# Nanobody substitutions against a RelE/ParE family toxin

The target was a type II toxin-antitoxin system RelE/ParE family toxin from unclassified Chloroflexota.

Target sequence, possibly a single domain: MYEINLSKKVEKELKNLRRSQPKHASQVKEKIDSLAYNPRSQDSKKVITRPEYLRVDSGEYRIFYKVFDNRKEIEIYRVDPRKDAFRW

Starting nanobody, numbered sequentially along the chain: QVQLQESGGGSVQPGGSLTLSCAASGYALSDGSAGWFRQAPGKENEGVAAIFFGSGSETYADSVKGRFTISRDNAKDTVYLRMNSLKPEDTAIYYCASWTFDLEDLKPIIYWGQGTQVTVSS

Co-folded model of the target and the binder:
Amino acid sequence: MYEINLSKKVEKELKNLRRSQPKHASQVKEKIDSLAYNPRSQDSKKVITRPEYLRVDSGEYRIFYKVFDNRKEIEIYRVDPRKDAFRW
Amino acid sequence: QVQLQESGGGSVQPGGSLTLSCAASGYALSDGSAGWFRQAPGKENEGVAAIFFGSGSETYADSVKGRFTISRDNAKDTVYLRMNSLKPEDTAIYYCASWTFDLEDLKPIIYWGQGTQVTVSS
Repeated sequence: MYEINLSKKVEKELKNLRRSQPKHASQVKEKIDSLAYNPRSQDSKKVITRPEYLRVDSGEYRIFYKVFDNRKEIEIYRVDPRKDAFRW
Repeated sequence: QVQLQESGGGSVQPGGSLTLSCAASGYALSDGSAGWFRQAPGKENEGVAAIFFGSGSETYADSVKGRFTISRDNAKDTVYLRMNSLKPEDTAIYYCASWTFDLEDLKPIIYWGQGTQVTVSS
């Protein structure tokens, strides 16, 4: 079980998403909860330009995160619309 | 205050069945998660099964697929683990956990039960 750590940027992004598209915010939240259970699911992919980071999709959103196995933690760095996610 | 209480552990012969229960008090999350984890002597804690309350989606460790079933009873705030075809390698302390983060304050929350022993031996 991995502890969830949200960056300040992600906290702001999720608050805005909750207000503008609450169904999408709930889907992203559940995807993050699933990463805490299993951070390396079969739909998880390495970020090509920064391979210590991973990415998963939740509908129209892409979640970027890093796994710290030694302290059992995941850090969620970005939650972007998929159209903008290539600017990592 | 939130409290998780496991029950249903015990000793059983290989091929036997047990059902574990996890009762929550002071806690009801419509979009949270719950699951079962286990720790055998000398091994790391591993996830066994999880259920995500928003979608109703379930996930299982490969070693228990087809043998174990997680389920939820919202009326009693209870999560179950039905374990069939038990093997000696299933011997462990089983822990219930519940986790989420609130979309309003974005604070991660995790609760653990105290554990219940499952022993599978001839």

All structures and binding effects described here are model predictions, not experimental findings.

## 1. Aspartate 31 to serine

With aspartate 31 changed to serine, the binder was predicted to track the starting design closely. Both residues hydrogen-bonded from CDR1 to target Lys29 through their backbone, which suggested that the acidic side chain mattered little. The starting design remained the reference, the best design so far.

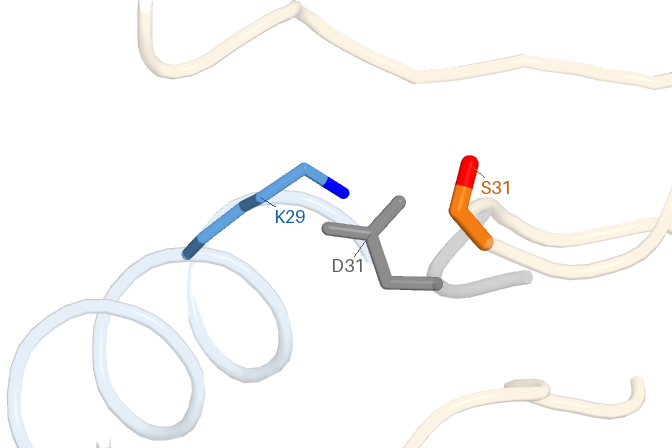
Aspartate 31 to serine beside target Lys29, with the old side chain gray, the new one orange and target residues blue. In every panel, a dashed line is a polar contact in that particular model; the discussion ignores those that don't recur across predictions.

## 2. Alanine 50 to isoleucine

Under the substitution of alanine 50 to isoleucine, the modelled interface became much weaker. Ala50, in CDR2, had rested against target Tyr37, whereas the mutant could not be placed reliably. A branched side chain probably needed more room than the tyrosine ring allowed. Alanine was retained.

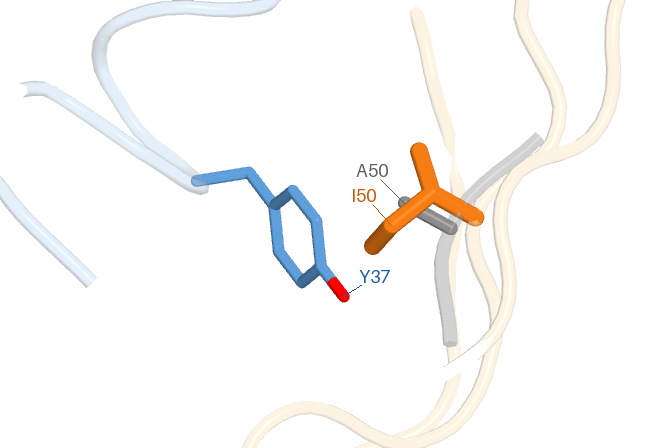
Alanine 50 to isoleucine, with target Tyr37.

## 3. Leucine 103 to isoleucine

The model indicated that changing leucine 103 to isoleucine weakened the interface. This CDR3 residue kept target Arg18 and Lys29 but exchanged Ala25 for Leu14 and Lys15, while binder Phe101 and Pro108 both lost target Ile4. Branching nearer the backbone may have displaced the loop, and leucine was kept.

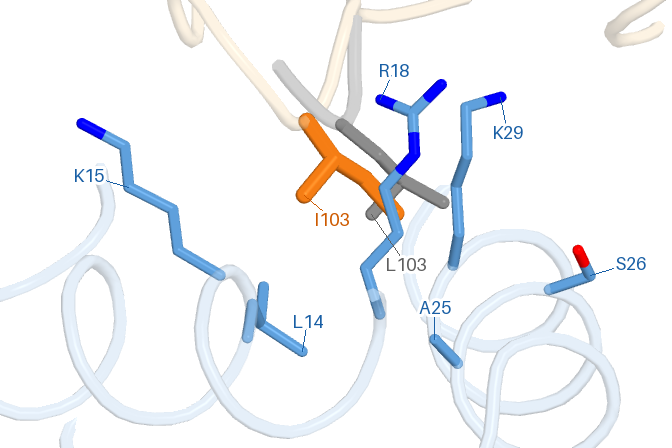
Leucine 103 to isoleucine among target Leu14, Lys15, Arg18, Ala25 and Lys29.

## 4. Threonine 100 to lysine

With threonine 100 changed to lysine, the binder was expected to fall far short of the reference. Thr100, in CDR3, had hydrogen-bonded to target Lys29, but the mutant had no dependable binding geometry. A long, positive side chain was probably a poor neighbour for another lysine. The substitution was dropped.

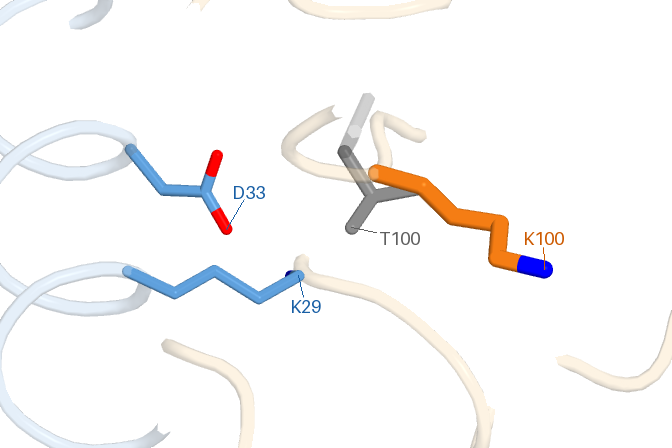
Threonine 100 to lysine, overlaid on the earlier design's pose, with target Lys29 and Asp33.

## 5. Aspartate 31 to proline

Under the change of aspartate 31 to proline, the computed interface became neither stronger nor weaker. Pro31 only grazed target Lys29, so even the backbone hydrogen bond appeared dispensable. The reference was unchanged.

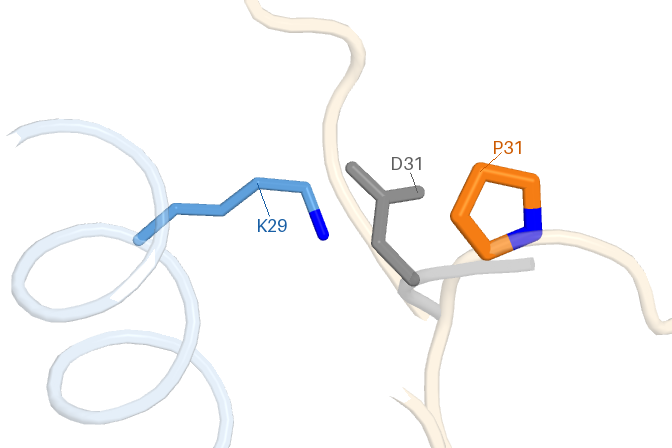
Aspartate 31 to proline, with target Lys29.

## 6. Phenylalanine 101 to leucine

According to the model, changing phenylalanine 101 to leucine strengthened the interface. Phe101, in CDR3, had contacted target Ile4, Leu6, Leu14, Lys29 and Ile32. Leu101 kept only Leu6 and Ile32 but added a backbone hydrogen bond to target Asp33. The smaller hydrophobic side chain may have let the loop settle more comfortably. This mutant became the reference.

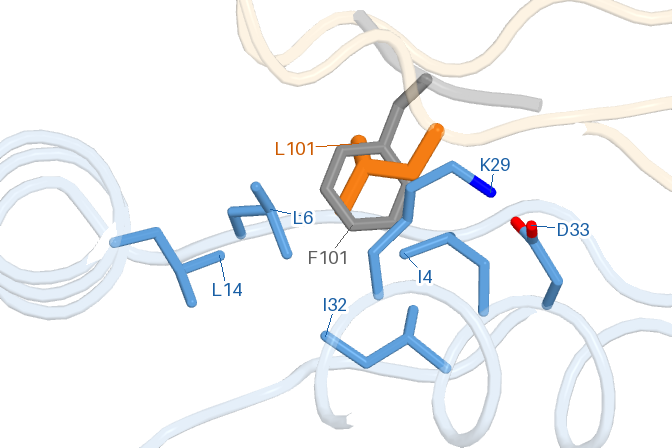
Phenylalanine 101 to leucine among target Ile4, Leu6, Leu14, Lys29, Ile32 and Asp33.

## 7. Phenylalanine 52 to asparagine

With phenylalanine 52 changed to asparagine, the binder was predicted to underperform the reference badly. The CDR2 ring had lain across target Glu30, Asp33 and Ser34, and no convincing complex emerged without it. A small amide probably could not cover that helical surface, polar though the surface was. Phenylalanine stayed.

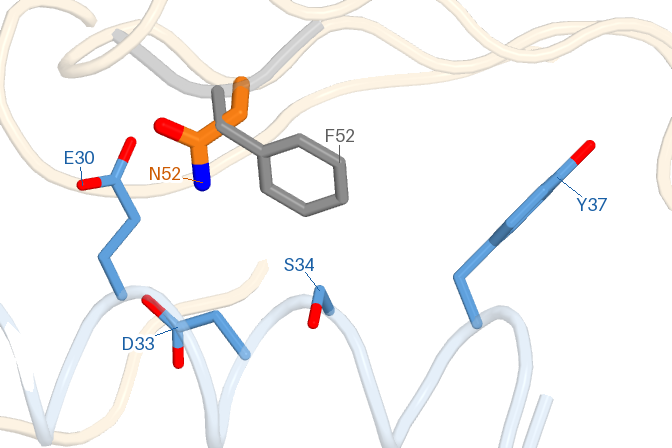
Phenylalanine 52 to asparagine, with target Glu30, Asp33, Ser34 and Tyr37.

## 8. Glutamate 58 to leucine

Under the substitution of glutamate 58 to leucine, predicted binding stayed about the same. Neither side chain at this CDR2 position engaged the target consistently, so the added hydrophobicity apparently had nothing to act on. The reference stood.

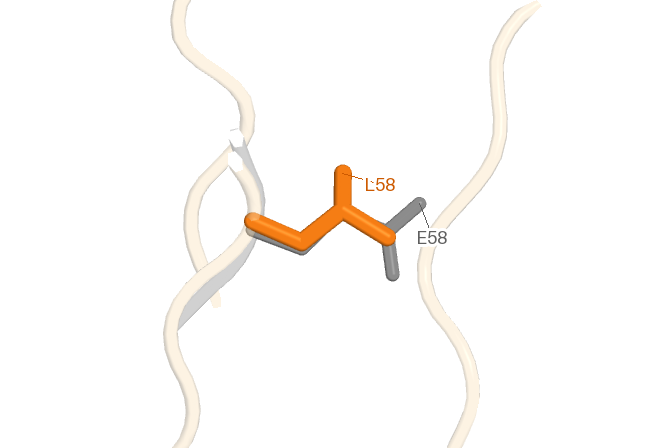
Glutamate 58 to leucine, with no target residue near enough to be drawn.

## 9. Phenylalanine 52 to leucine

The model found that changing phenylalanine 52 to leucine greatly weakened the interface. Leu52 reached only target Ser34. Binder Phe53 gained contact with target Lys29 and Glu30, but binder Gly54 lost its backbone hydrogen bond to Glu30. Hydrophobicity alone seemed no replacement for a flat ring, and the mutant was discarded.

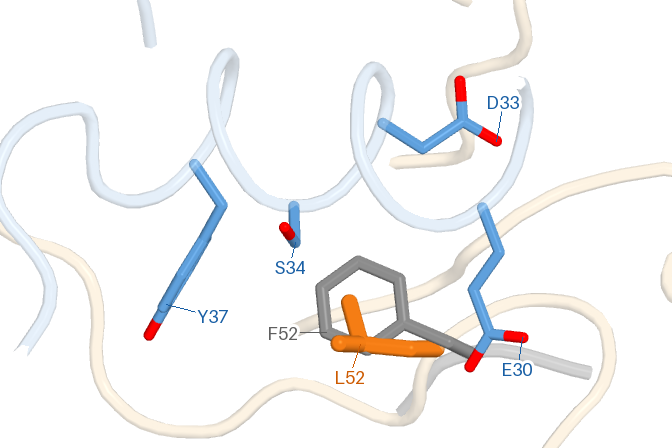
Phenylalanine 52 to leucine, with target Glu30, Asp33, Ser34 and Tyr37.

## 10. Phenylalanine 52 to asparagine and leucine 103 to tyrosine

With phenylalanine 52 changed to asparagine and leucine 103 to tyrosine, the binder was expected to trail the reference by far. Leu103 had lain against target Ala25 and Lys29, but the mutant's placement was too uncertain to assign contacts. Asn52 alone had already caused a large predicted loss, so the effect of Tyr103 remained unknown. Neither was kept.

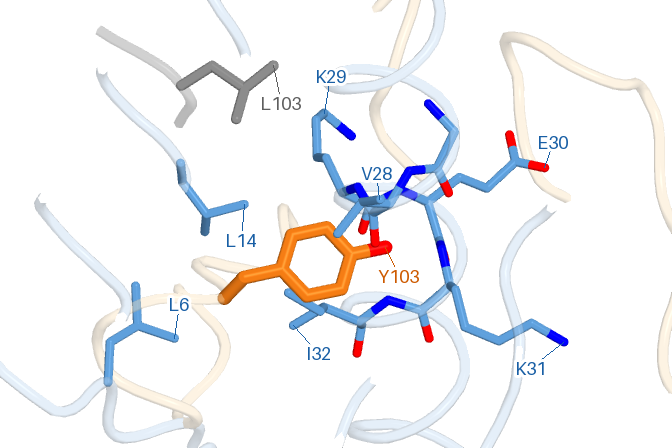
Leucine 103 to tyrosine, overlaid on the earlier design's pose, with target Leu6, Leu14, Lys29 and Ile32.

## 11. Threonine 59 to arginine

Under the change of threonine 59 to arginine, the modelled interface was about as strong as before. Arg59 preserved this CDR2 position's contact with target Tyr37, although it brought a positive charge near target Lys31. Any repulsion was apparently minor or offset. Threonine was retained.

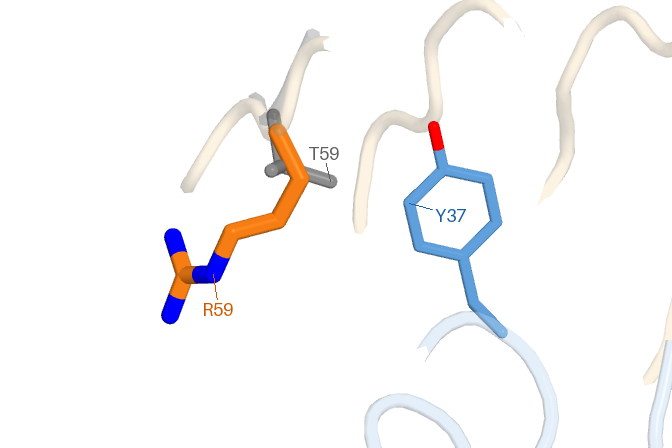
Threonine 59 to arginine, with target Tyr37.

## 12. Phenylalanine 53 to serine

In the model, changing phenylalanine 53 to serine weakened the interface sharply. Phe53 had only brushed target Glu30. Ser53 gained a hydrogen bond to target Lys29, but binder Asp31, Val48 and Gly54 lost their backbone bonds to target Lys29, Tyr37 and Glu30, respectively. The ring may have supported the shape of CDR2, and it was kept.

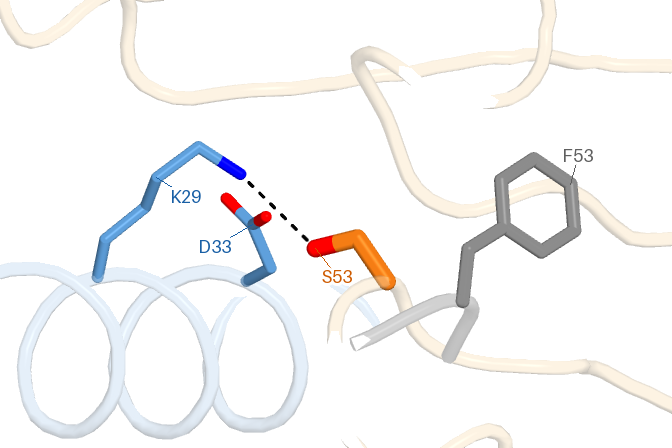
Phenylalanine 53 to serine, with target Lys29 and Asp33.

## 13. Isoleucine 110 to valine

With isoleucine 110 changed to valine, the binder was predicted to match the reference. The shorter CDR3 side chain largely withdrew from target Met1, suggesting that this contact contributed little. The substitution was not adopted.

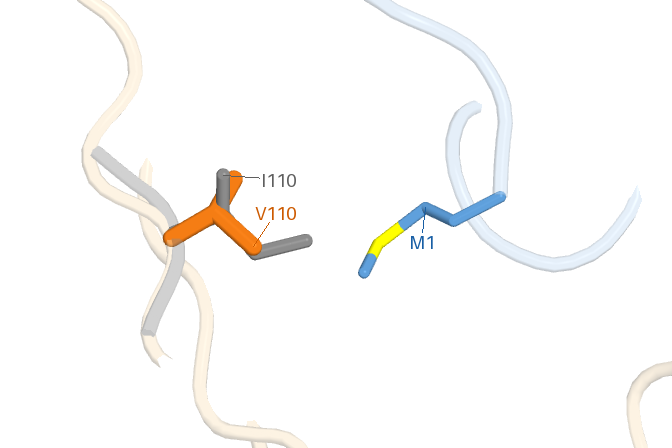
Isoleucine 110 to valine, with target Met1.

## 14. Serine 33 to asparagine and phenylalanine 52 to tyrosine

Under the substitutions of serine 33 to asparagine and phenylalanine 52 to tyrosine, the computed interface became weaker. Binder Asn33, in CDR1, hydrogen-bonded to target Asp33, which serine had scarcely reached. Tyr52 kept target Glu30 and Ser34 but lost Asp33, and binder Glu44 gained a salt bridge to target Lys72. The new polar contacts brought no net benefit, and neither substitution could be blamed alone. Both were dropped.

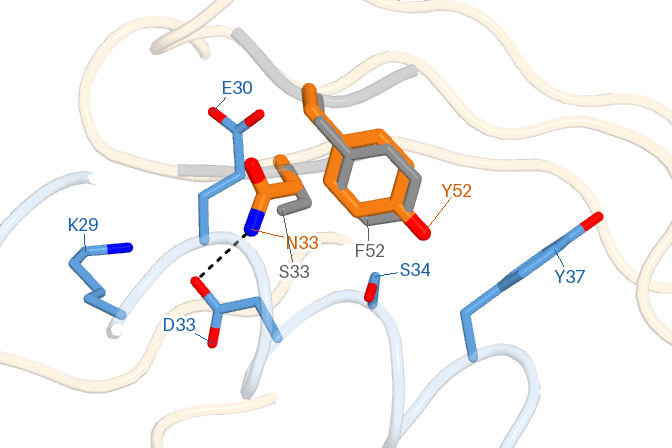
Serine 33 to asparagine and phenylalanine 52 to tyrosine, with target Glu30, Asp33, Ser34 and Tyr37.

## 15. Isoleucine 109 to tyrosine

The model indicated that changing isoleucine 109 to tyrosine strengthened the interface. Neither residue made lasting contact with the target, so direct interactions did not explain the gain. Binder Leu101 acquired a backbone hydrogen bond to target Lys29, while binder Phe52 left target Asp33. Tyrosine may have acted through the conformation of CDR3. This mutant became the reference.

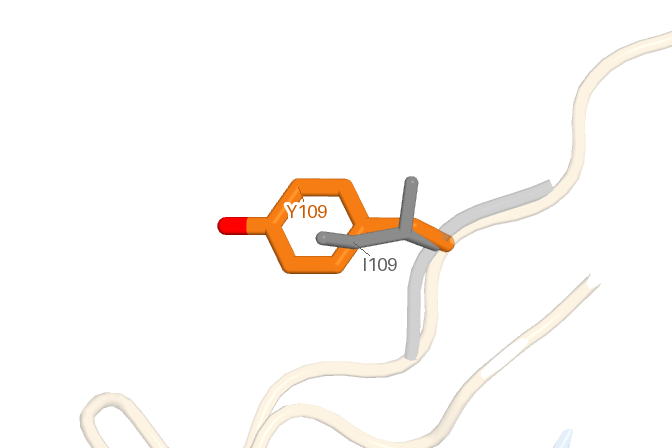
Isoleucine 109 to tyrosine, with no target residue near enough to be drawn.

## 16. Phenylalanine 52 to leucine and leucine 106 to phenylalanine

With phenylalanine 52 changed to leucine and leucine 106 to phenylalanine, the binder was expected to perform far below the reference. Phe106, in CDR3, added target Arg18 to the existing contacts with Glu11, Leu14 and Lys15. However, Leu52 again reached only target Ser34, and binder Gly54 again lost its bond to target Glu30. Leu52 probably sufficed to explain the loss, leaving the effect of Phe106 unresolved. Neither was kept.

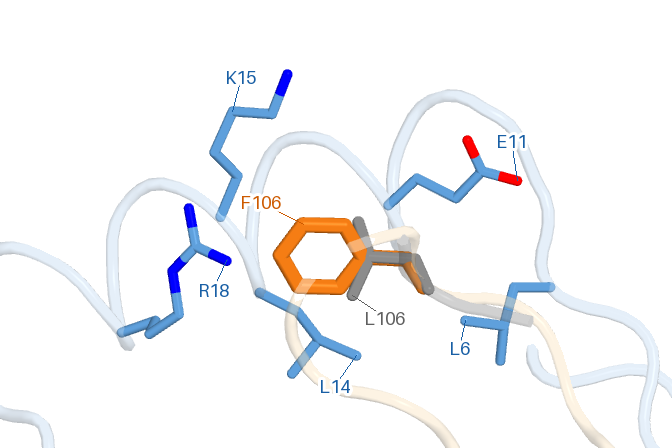
Leucine 106 to phenylalanine among target Leu6, Glu11, Leu14, Lys15 and Arg18.

## 17. Glutamate 104 to arginine and proline 108 to phenylalanine

Under the substitutions of glutamate 104 to arginine and proline 108 to phenylalanine, the modelled interface became stronger. Both lay in CDR3. Arg104 kept the backbone hydrogen bond to target Arg18 despite the reversed charge. Pro108 had touched only target Ile4, whereas Phe108 also reached Glu3 and Ala36. Broader packing was a plausible cause, but neither substitution was tested alone. Both were carried forward.

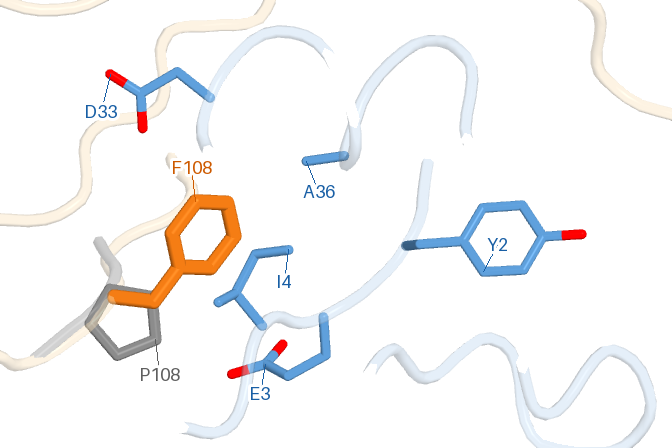
Proline 108 to phenylalanine, with target Glu3, Ile4 and Ala36.

## The final design and what the target wants

The best design combined Leu101, Arg104, Phe108 and Tyr109, all in CDR3. It was predicted to bind far better than the starting nanobody, with a confidently modelled interface.

Final sequence: QVQLQESGGGSVQPGGSLTLSCAASGYALSDGSAGWFRQAPGKENEGVAAIFFGSGSETYADSVKGRFTISRDNAKDTVYLRMNSLKPEDTAIYYCASWTLDLRDLKFYIYWGQGTQVTVSS

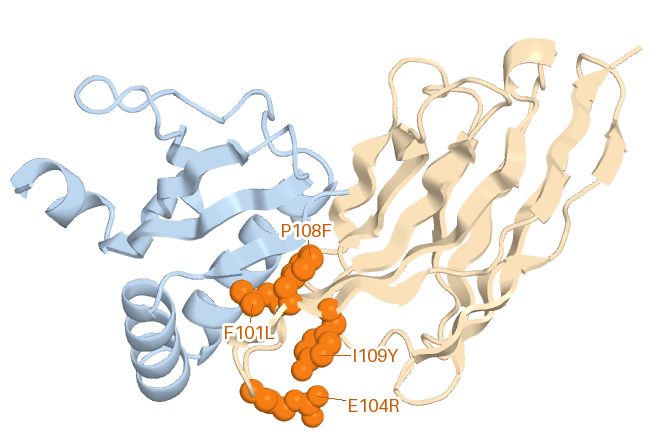
The final complex, with the target pale blue, the binder pale orange and the substituted side chains as orange spheres.

In CDR3, the predictions favored fit over bulk alone: leucine at 101 against target Leu6 and Ile32, and leucine rather than isoleucine at 103. Phe108 over the target's N-terminal strand was favored together with Arg104, as was Tyr109 outside the contact surface. Binder Leu106 covered target Glu11, Leu14 and Lys15, while binder Trp99, Phe37 and Trp112 met target Met1, the first two also touching Tyr37. These four residues were never varied alone.

In CDR2, the predictions favored a small residue at 50 against target Tyr37 and phenylalanines at 52 and 53, with binder Gly54 and Ser55 hydrogen-bonded to target Glu30. Binder positions 31, 58, 59 and 110 tolerated the changes tried. The changes to avoid were added bulk at 50, loss of either CDR2 phenylalanine ring, and a positive side chain in place of Thr100 beside target Lys29.